# Shaping a minibinder against a bacterial 4Fe-4S protein

The target is a divergent 4Fe-4S mono-cluster domain-containing protein from bacteria.

Target sequence: MQEYKSDKLVVRYDPKICIHAGNCVRELPAVFDIAKEPWITIRGAPTEEIVNQVKRCPSGALSYEILDKDR

Starting binder sequence: SSLAEEFLNEMLKAAKNHPELREVIRKGLDDVRKKGLTVKEVADLYGEELERVVREKYPHDSWAYMILAAWEVKAARFAALQ

Structure prediction before any mutation:
Amino acid sequence: MQEYKSDKLVVRYDPKICIHAGNCVRELPAVFDIAKEPWITIRGAPTEEIVNQVKRCPSGALSYEILDKDR
Amino acid sequence: SSLAEEFLNEMLKAAKNHPELREVIRKGLDDVRKKGLTVKEVADLYGEELERVVREKYPHDSWAYMILAAWEVKAARFAALQ
């Protein structure tokens, strides 16, 4: 289980779960770029766009958690 | 290095754990160096071979299919810079 975290968001990836063939890489390449280490750039797009992309992962290999902090 | 070489070097990073895919990418890199191919030319010549190798050698490997997606996206992005 890999985690990628900002002030507002955690994105998690489970490599043991098969995901749909690269939809995140095609649709949001500023965030999901497998040529980079780390391959997820949590600040590469607005949080809402990342959450919407993660929701499109039907297998559950990508998941998210909104961080509730003192605001 | 040319934009085509930069594109292929990024693909080598993406395919670091997939030797048969690295072999296809290296053939493309050799052709770029010998023939001066553009990004579009090398992507067109080697994209089908890359897909064939994924389907034959890595048919259940979701990361390998992400490599195909990365090829498509990066080829388009680098070609737009030409």

Every structure and outcome here is computed, and none has been confirmed by experiment.

## The far end of helix 4

Do leucine in place of the binder's Glu72, lysine in place of Val73 and glutamate in place of Arg77 do anything to binding? Yes, they are predicted to weaken it greatly. In the starting design, Glu72 forms a salt bridge with the target's Arg26, while Val73 rests against that arginine and the target's Pro29. The mutant has no reliable bound structure. Removing a negative charge and adding a positive one beside an arginine is a plausible cause, and the starting design remains the current lead.

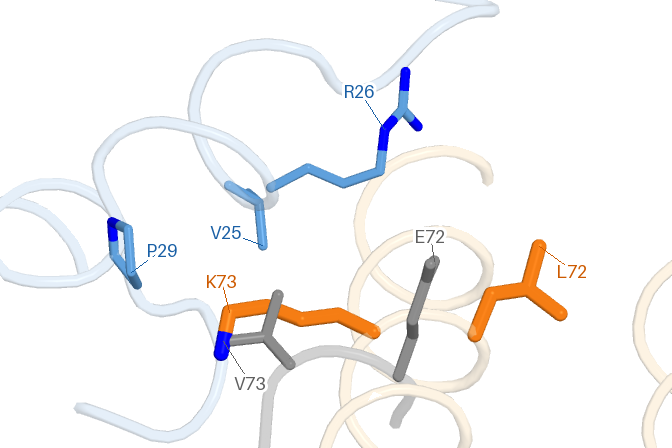
Lysine in place of Val73 and leucine in place of Glu72, with old side chains gray, new ones orange and target Val25, Arg26 and Pro29 blue. In every panel, a dashed line is a polar contact in that particular model; a bond that most other predictions lack is treated as absent in the text.

## Helix 1 and the loop that follows

How does binding change with histidine in place of Ala14, valine in place of Lys16 and tyrosine in place of Glu72? Predicted binding erodes badly. The binder's small Ala14 sits against target Ile34 and Ala35, and its Lys16 and Glu72 pair with target Glu37 and Arg26. The edits add bulk and remove both charges, but the mutant's placement is too uncertain to show which matters more.

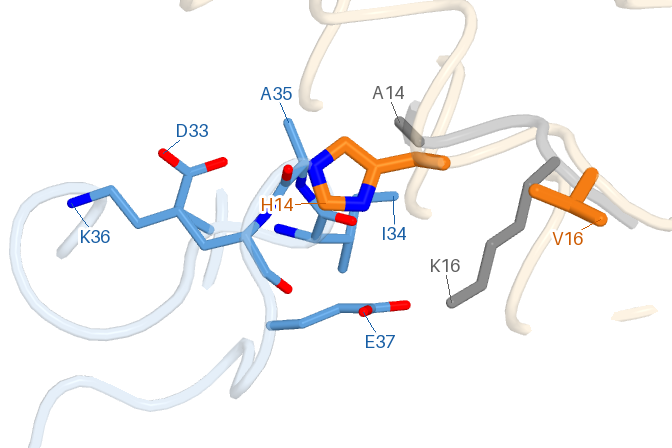
Histidine in place of Ala14 and valine in place of Lys16, overlaid on the earlier pose beside target Asp33 through Glu37.

Does aspartate in place of Glu10 make a stronger binder, a weaker one or no difference? Essentially no difference is predicted. Glu10, on the binder's helix 1, only grazes target Ala35. The shorter aspartate keeps the negative charge and sits more snugly against that alanine, to no evident benefit, so the edit is dropped.

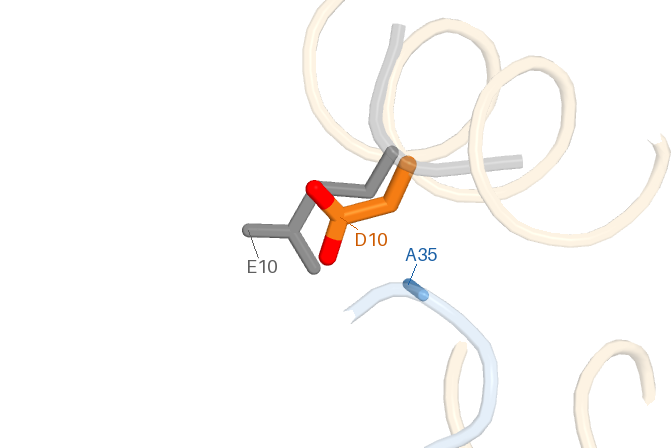
Aspartate in place of Glu10, next to target Ala35.

Is the effect of proline in place of Ala14 positive, negative or null? Positive for predicted affinity, and this mutant becomes the current lead. Proline touches the same target residues as alanine, Ile34 and Ala35, but the binder shifts. Its Ser62 leaves target Cys18 to hydrogen-bond with His20, its Trp63 loses target Tyr13 and Trp39, and its Glu10 ends up near the like-charged target Asp33. Proline restricts the backbone, so it may help by steadying the loop.

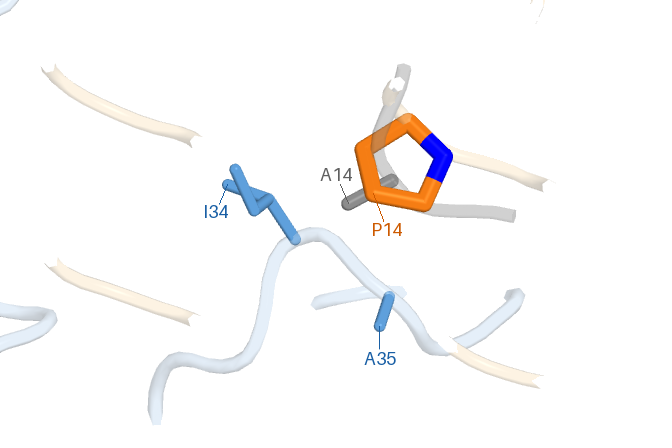
Proline in place of Ala14, beside target Ile34 and Ala35.

## Helix 4 and its neighbor, helix 1

Would binding suffer with aspartate in place of His60 and methionine in place of Ala69? Yes, the prediction is far worse. Binder position 60 lies in a loop and makes no lasting target contact with either side chain. On helix 4, methionine keeps alanine's contact with target Arg26 and also reaches Gly22. These contacts do not explain the loss.

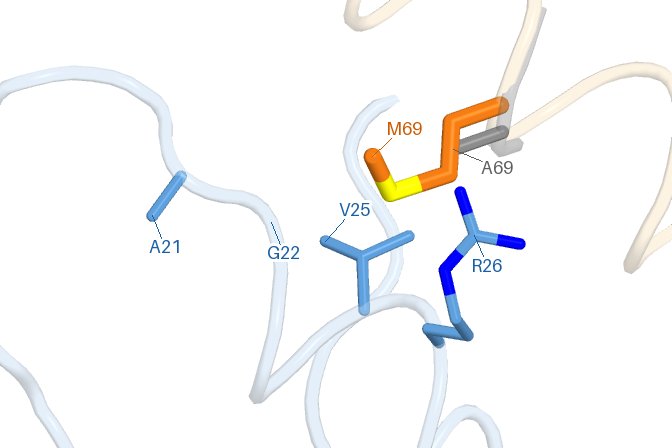
Methionine in place of Ala69, with target Ala21, Gly22, Val25 and Arg26.

Do glutamine in place of Glu10 and valine in place of Leu68 strengthen or weaken the complex? Neither, as modelled, and the current lead stands. Glutamine removes the negative charge near target Asp33, and the binder's Lys13 gains a hydrogen bond to the backbone of target Ile34. Position 68 has no steady target contact before or after. The interface looks tidier, yet there is no net gain.

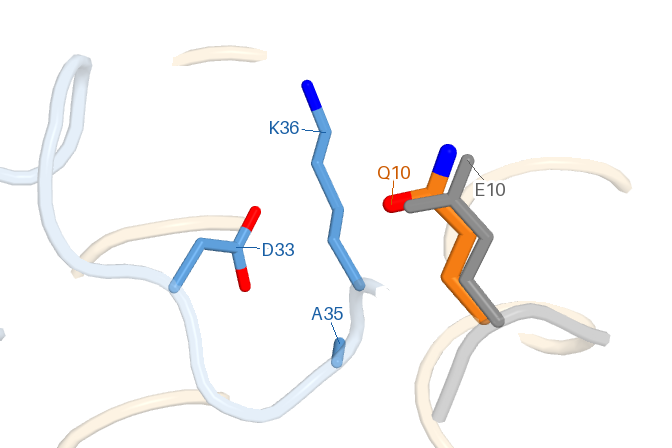
Glutamine in place of Glu10, near target Asp33, Ala35 and Lys36.

Does anything happen to binding with glutamine in place of Glu10, methionine in place of Ala69 and glutamate in place of Ala76? Yes, it is predicted to strengthen, and all three edits join the current lead. Gln10 settles against target Ala35, Met69 lies across target His20, Gly22 and Val25, and Glu76 forms a salt bridge with target Arg26 from a previously idle position. The binder shifts again, pairing Lys16 with target Glu37 and bringing Ser62 to target Pro15.

The new acid is tempting to credit, but no mutant adds it alone. Met69 has now appeared in both a large loss and a gain, so its accompanying edits seem to matter.

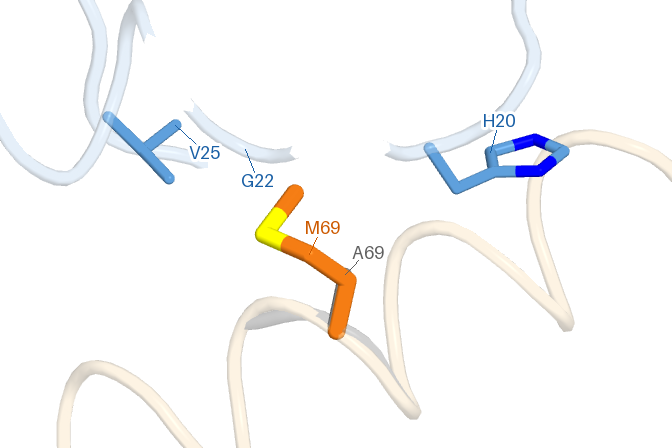
Methionine in place of Ala69 beside target His20, Gly22 and Val25, with the old binder overlaid on the new pose.

## Around the target's His20 and Ile34

What happens to binding with proline in place of Ser62, histidine in place of Tyr65 and glutamine in place of Arg77? It falls sharply in the prediction. In the current lead, Ser62 hydrogen-bonds to target His20 and the backbone of Pro15, Tyr65 leans on the same histidine, and Arg77 bonds to the backbone of target Arg26. Proline lacks serine's hydroxyl, which may contribute, but the mutant yields no trustworthy complex to inspect.

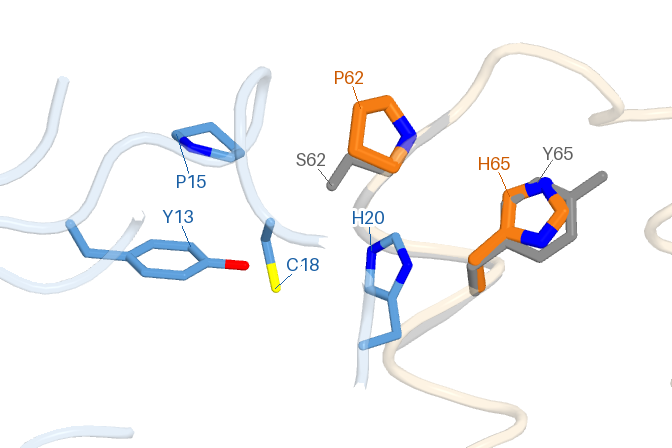
Proline in place of Ser62 and histidine in place of Tyr65, overlaid on the earlier pose near target Tyr13, Pro15, Cys18 and His20.

With tyrosine in place of both Lys16 and Met66, is the binder stronger, weaker or unchanged? It is predicted to be much weaker, with no dependable position on the target. The first edit removes the charge that pairs with target Glu37. The second puts a rigid ring where flexible methionine fits against target His20 and Trp39. Either could be responsible.

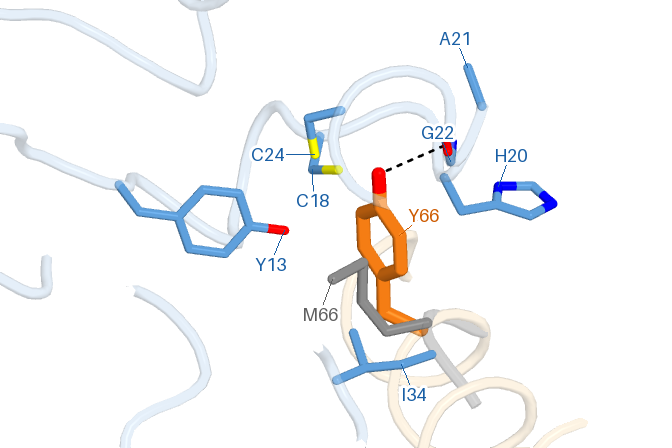
Tyrosine in place of Met66, among target residues including Cys18, His20 and Ile34.

Is the effect on affinity positive, negative or null for tryptophan in place of Lys13, methionine in place of Trp63 and tyrosine in place of Glu76? The computed effect is strongly negative, and no clear bound arrangement emerges. The binder's Lys13 only skims the target, but Trp63 nestles against target Ile34 and Trp39, and Glu76 pairs with target Arg26. Giving up a broad aromatic surface and a salt bridge together is probably too costly.

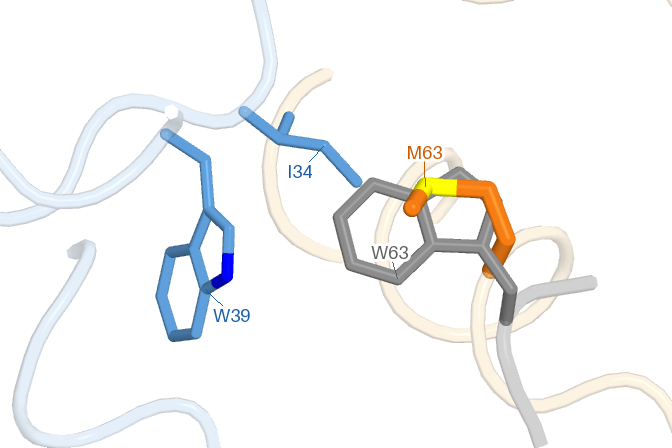
Methionine in place of Trp63, with target Ile34 and Trp39.

Would binding suffer with just tyrosine in place of Ile67? Yes, it is expected to suffer severely. Both side chains merely brush target Ile34, so the local contact explains little. Elsewhere, the binder's Ser62 and Trp63 gain contacts with target His20, while its links from Gln10 to Ala35 and Lys16 to Glu37 disappear, as does Ser62's hydrogen bond to Pro15. The larger ring may disturb how the binder sits.

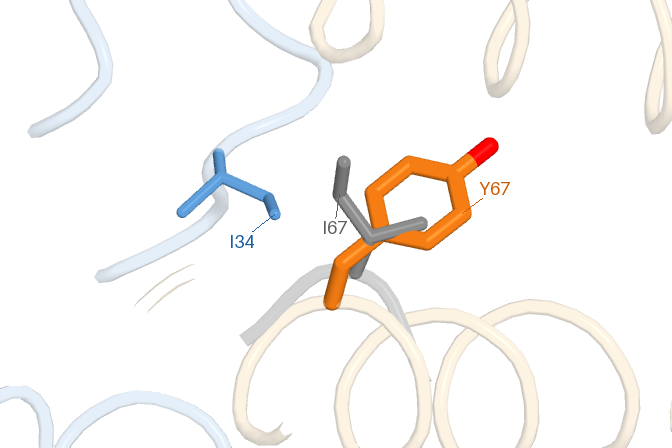
Tyrosine in place of Ile67 near target Ile34, with the old binder overlaid on the new pose.

## Both ends of helix 4

Does tryptophan in place of Glu76 strengthen or weaken the complex? It greatly weakens the modelled complex. The salt bridge to target Arg26 is gone, and tryptophan finds no stable contact to replace it. The binder's Met66 picks up target Ile34, but its Gln10 loses Ala35 and its Tyr65 loses His20. This lone edit suggests that the acid matters, though tryptophan's bulk could add to the damage.

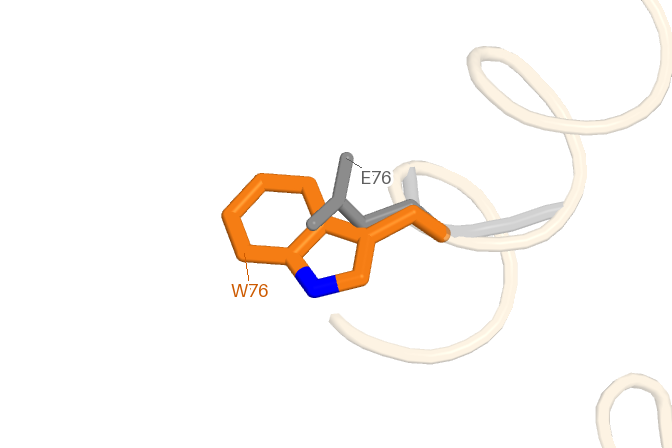
Tryptophan in place of Glu76, with the old binder overlaid on the new pose and no target residue near enough to draw.

Do proline in place of Ser62, arginine in place of Tyr65 and glutamine in place of Arg77 affect binding at all? Yes, they weaken it in the prediction. Pro62 still touches target Pro15 and keeps a backbone hydrogen bond to His20, but serine's other hydrogen bonds to those residues vanish. Arg65 lies against His20 as tyrosine does, while Gln77 gives up the bond to target Arg26's backbone. The missing hydroxyl is again a suspect, though it is not tested alone.

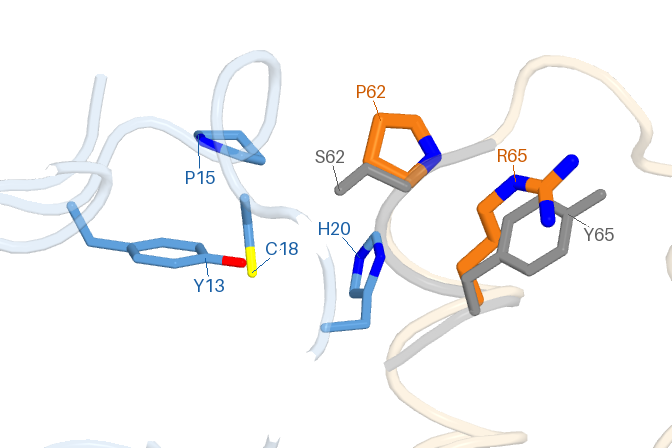
Proline in place of Ser62 and arginine in place of Tyr65, with target Tyr13, Pro15, Cys18 and His20.

How do asparagine in place of Lys57 and glutamine in place of Arg77 change binding? They boost predicted binding, and both enter the current lead. Position 57, on the binder's helix 3, has no steady target contact either way. Arg77 bonds to target Arg26's backbone and rests on Pro29, whereas glutamine hardly reaches them, and the binder's Pro14 also loses target Ala35. The contacts do not account for the gain. Still, it suggests that the two earlier Gln77 mutants suffer from their edits at positions 62 and 65.

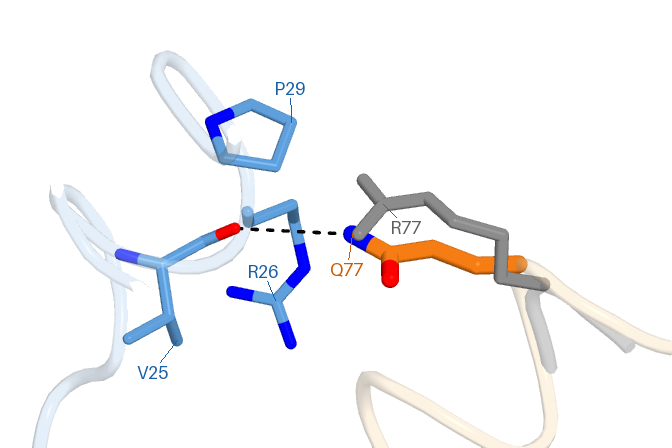
Glutamine in place of Arg77, near target Val25, Arg26 and Pro29.

## The patch at the target's Trp39

Where does tyrosine in place of Met66 belong on its own: stronger binder, weaker binder or no change? A far weaker binder is predicted, one that cannot be placed on the target with confidence. Methionine can bend to fit against target His20 and Trp39, whereas tyrosine is wide, stiff and tipped with a polar group, so it probably fits poorly. This edit is enough for a large loss even with the binder's Lys16 intact.

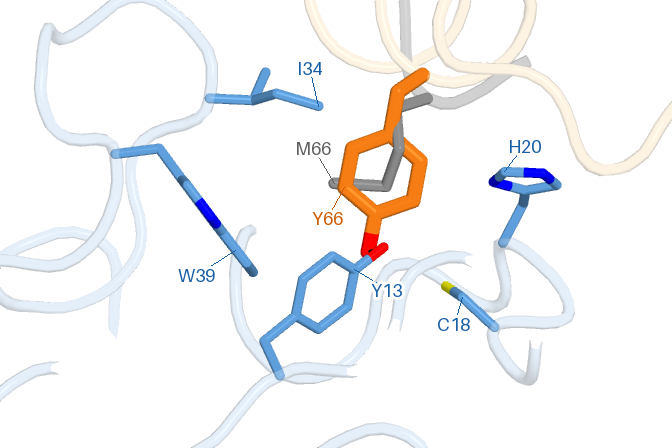
Tyrosine in place of Met66, with target Tyr13, Cys18, His20, Ile34 and Trp39.

Do serine in place of Lys16, glutamate in place of Trp63 and valine in place of Ile67 have a positive, negative or null effect? A strongly negative one on computed affinity, with no convincing complex. Serine cannot form a salt bridge with target Glu37, and valine trims a side chain that only just reaches target Ile34. Glutamate brings a charge to the nonpolar surface of target Ile34 and Trp39, a likely mismatch, though its share of the loss is unknown.

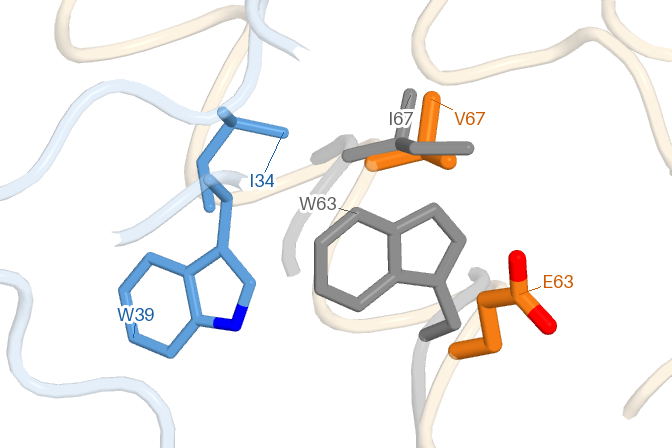
Glutamate in place of Trp63 and valine in place of Ile67, beside target Ile34 and Trp39.

## The target's Arg26 and its loop from Asp33 to Glu37

Would binding suffer with asparagine in place of Lys16 and arginine in place of Glu76? Yes, predicted binding drops steeply. The salt bridges to target Glu37 and Arg26 both disappear, and neither new side chain keeps hold of the target. The binder shifts, gaining a hydrogen bond from Lys13 to target Ile34's backbone while Ser62 leaves target Pro15. Arg76 may also be repelled by the arginine that glutamate attracts.

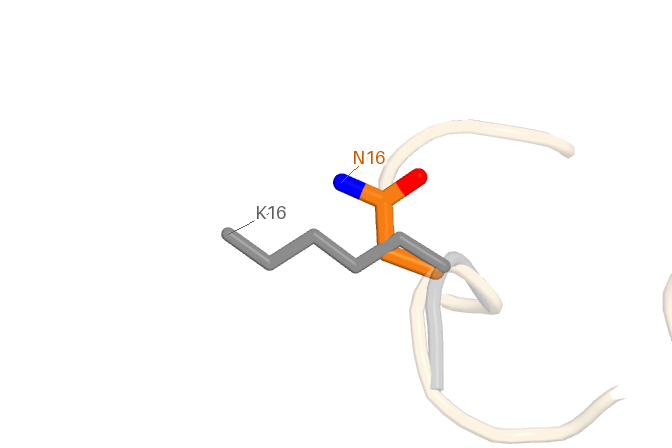
Asparagine in place of Lys16, with the old binder overlaid on the new pose and no target residue close enough to show.

Is the complex strengthened or weakened by histidine in place of Gln10, tryptophan in place of Pro14 and aspartate in place of Tyr65? It is predicted to be much weakened, and its geometry becomes uncertain. In the current lead, these binder positions meet target Ala35, Ile34 and His20 respectively. Tryptophan may be too large for proline's spot, and aspartate offers His20 much less surface than tyrosine does.

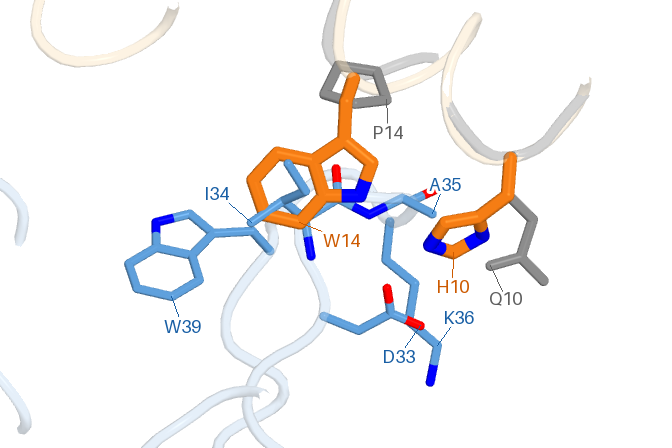
Tryptophan in place of Pro14 and histidine in place of Gln10, overlaid on the earlier pose near target Asp33 through Lys36 and Trp39.

Do aspartate in place of Gln10 and valine in place of Pro14 make any difference to binding? Yes, they are predicted to weaken it greatly. Valine touches target Ile34 and Ala35, but Asp10 loses glutamine's contact with Ala35, and the binder's Lys74 loses its salt bridge to target Asp33. Since aspartate is harmless as a replacement for Glu10 in the starting design, the loss of proline's rigidity is a reasonable suspect. Bringing a negative charge back near Asp33 could also hurt.

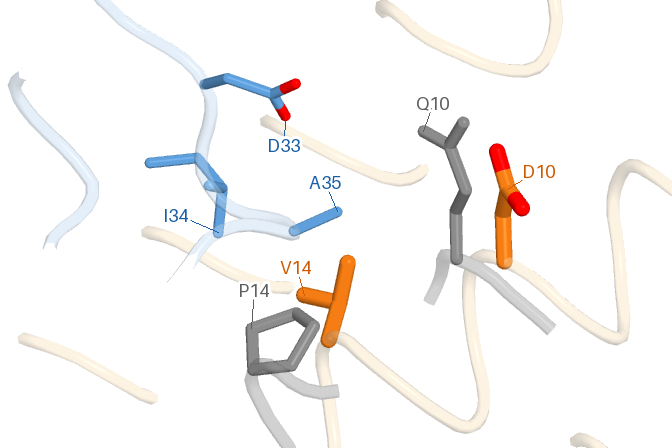
Valine in place of Pro14 and aspartate in place of Gln10, with target Asp33, Ile34 and Ala35.

## The whole interface

The best design overall is the mutant that adds Asn57 and Gln77 to the earlier Gln10, Pro14, Met69 and Glu76. It is predicted to bind far better than the starting design, and its interface is modelled with confidence.

Final binder sequence: SSLAEEFLNQMLKPAKNHPELREVIRKGLDDVRKKGLTVKEVADLYGEELERVVRENYPHDSWAYMILMAWEVKAEQFAALQ

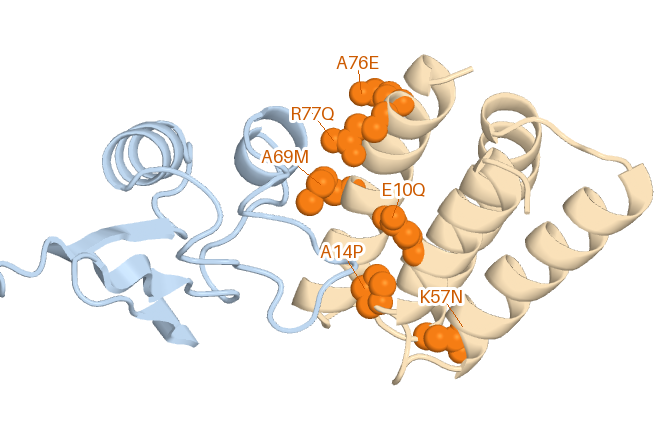
The final complex, with the target pale blue, the binder pale orange and side chains that differ from the start as orange spheres.

The predictions favor a binder whose helix 4 presents a largely nonpolar face to the target. A broad aromatic Trp63 meets target Ile34 and Trp39, flexible Met66 and Met69 join Tyr65 around target His20, and compact Ala70 and Val73 meet target Ile34 and Val25 respectively. At the start of that helix, a small hydrogen-bonding Ser62 appears to suit target Pro15 and His20. Off to the side, proline is favored at binder position 14, against target Ile34, with a neutral Gln10 beside target Ala35.

Around this core, the predictions favor complementary charges: binder Lys16 for target Glu37, Lys74 for Asp33 and Glu76 for Arg26. The clearest things to avoid, each shown by a single edit, are tyrosine at position 66 or 67 and tryptophan at 76. Replacing Pro14, Lys16, Ser62, Trp63 or Tyr65 is also disfavored, though that evidence comes only from mutants with several edits.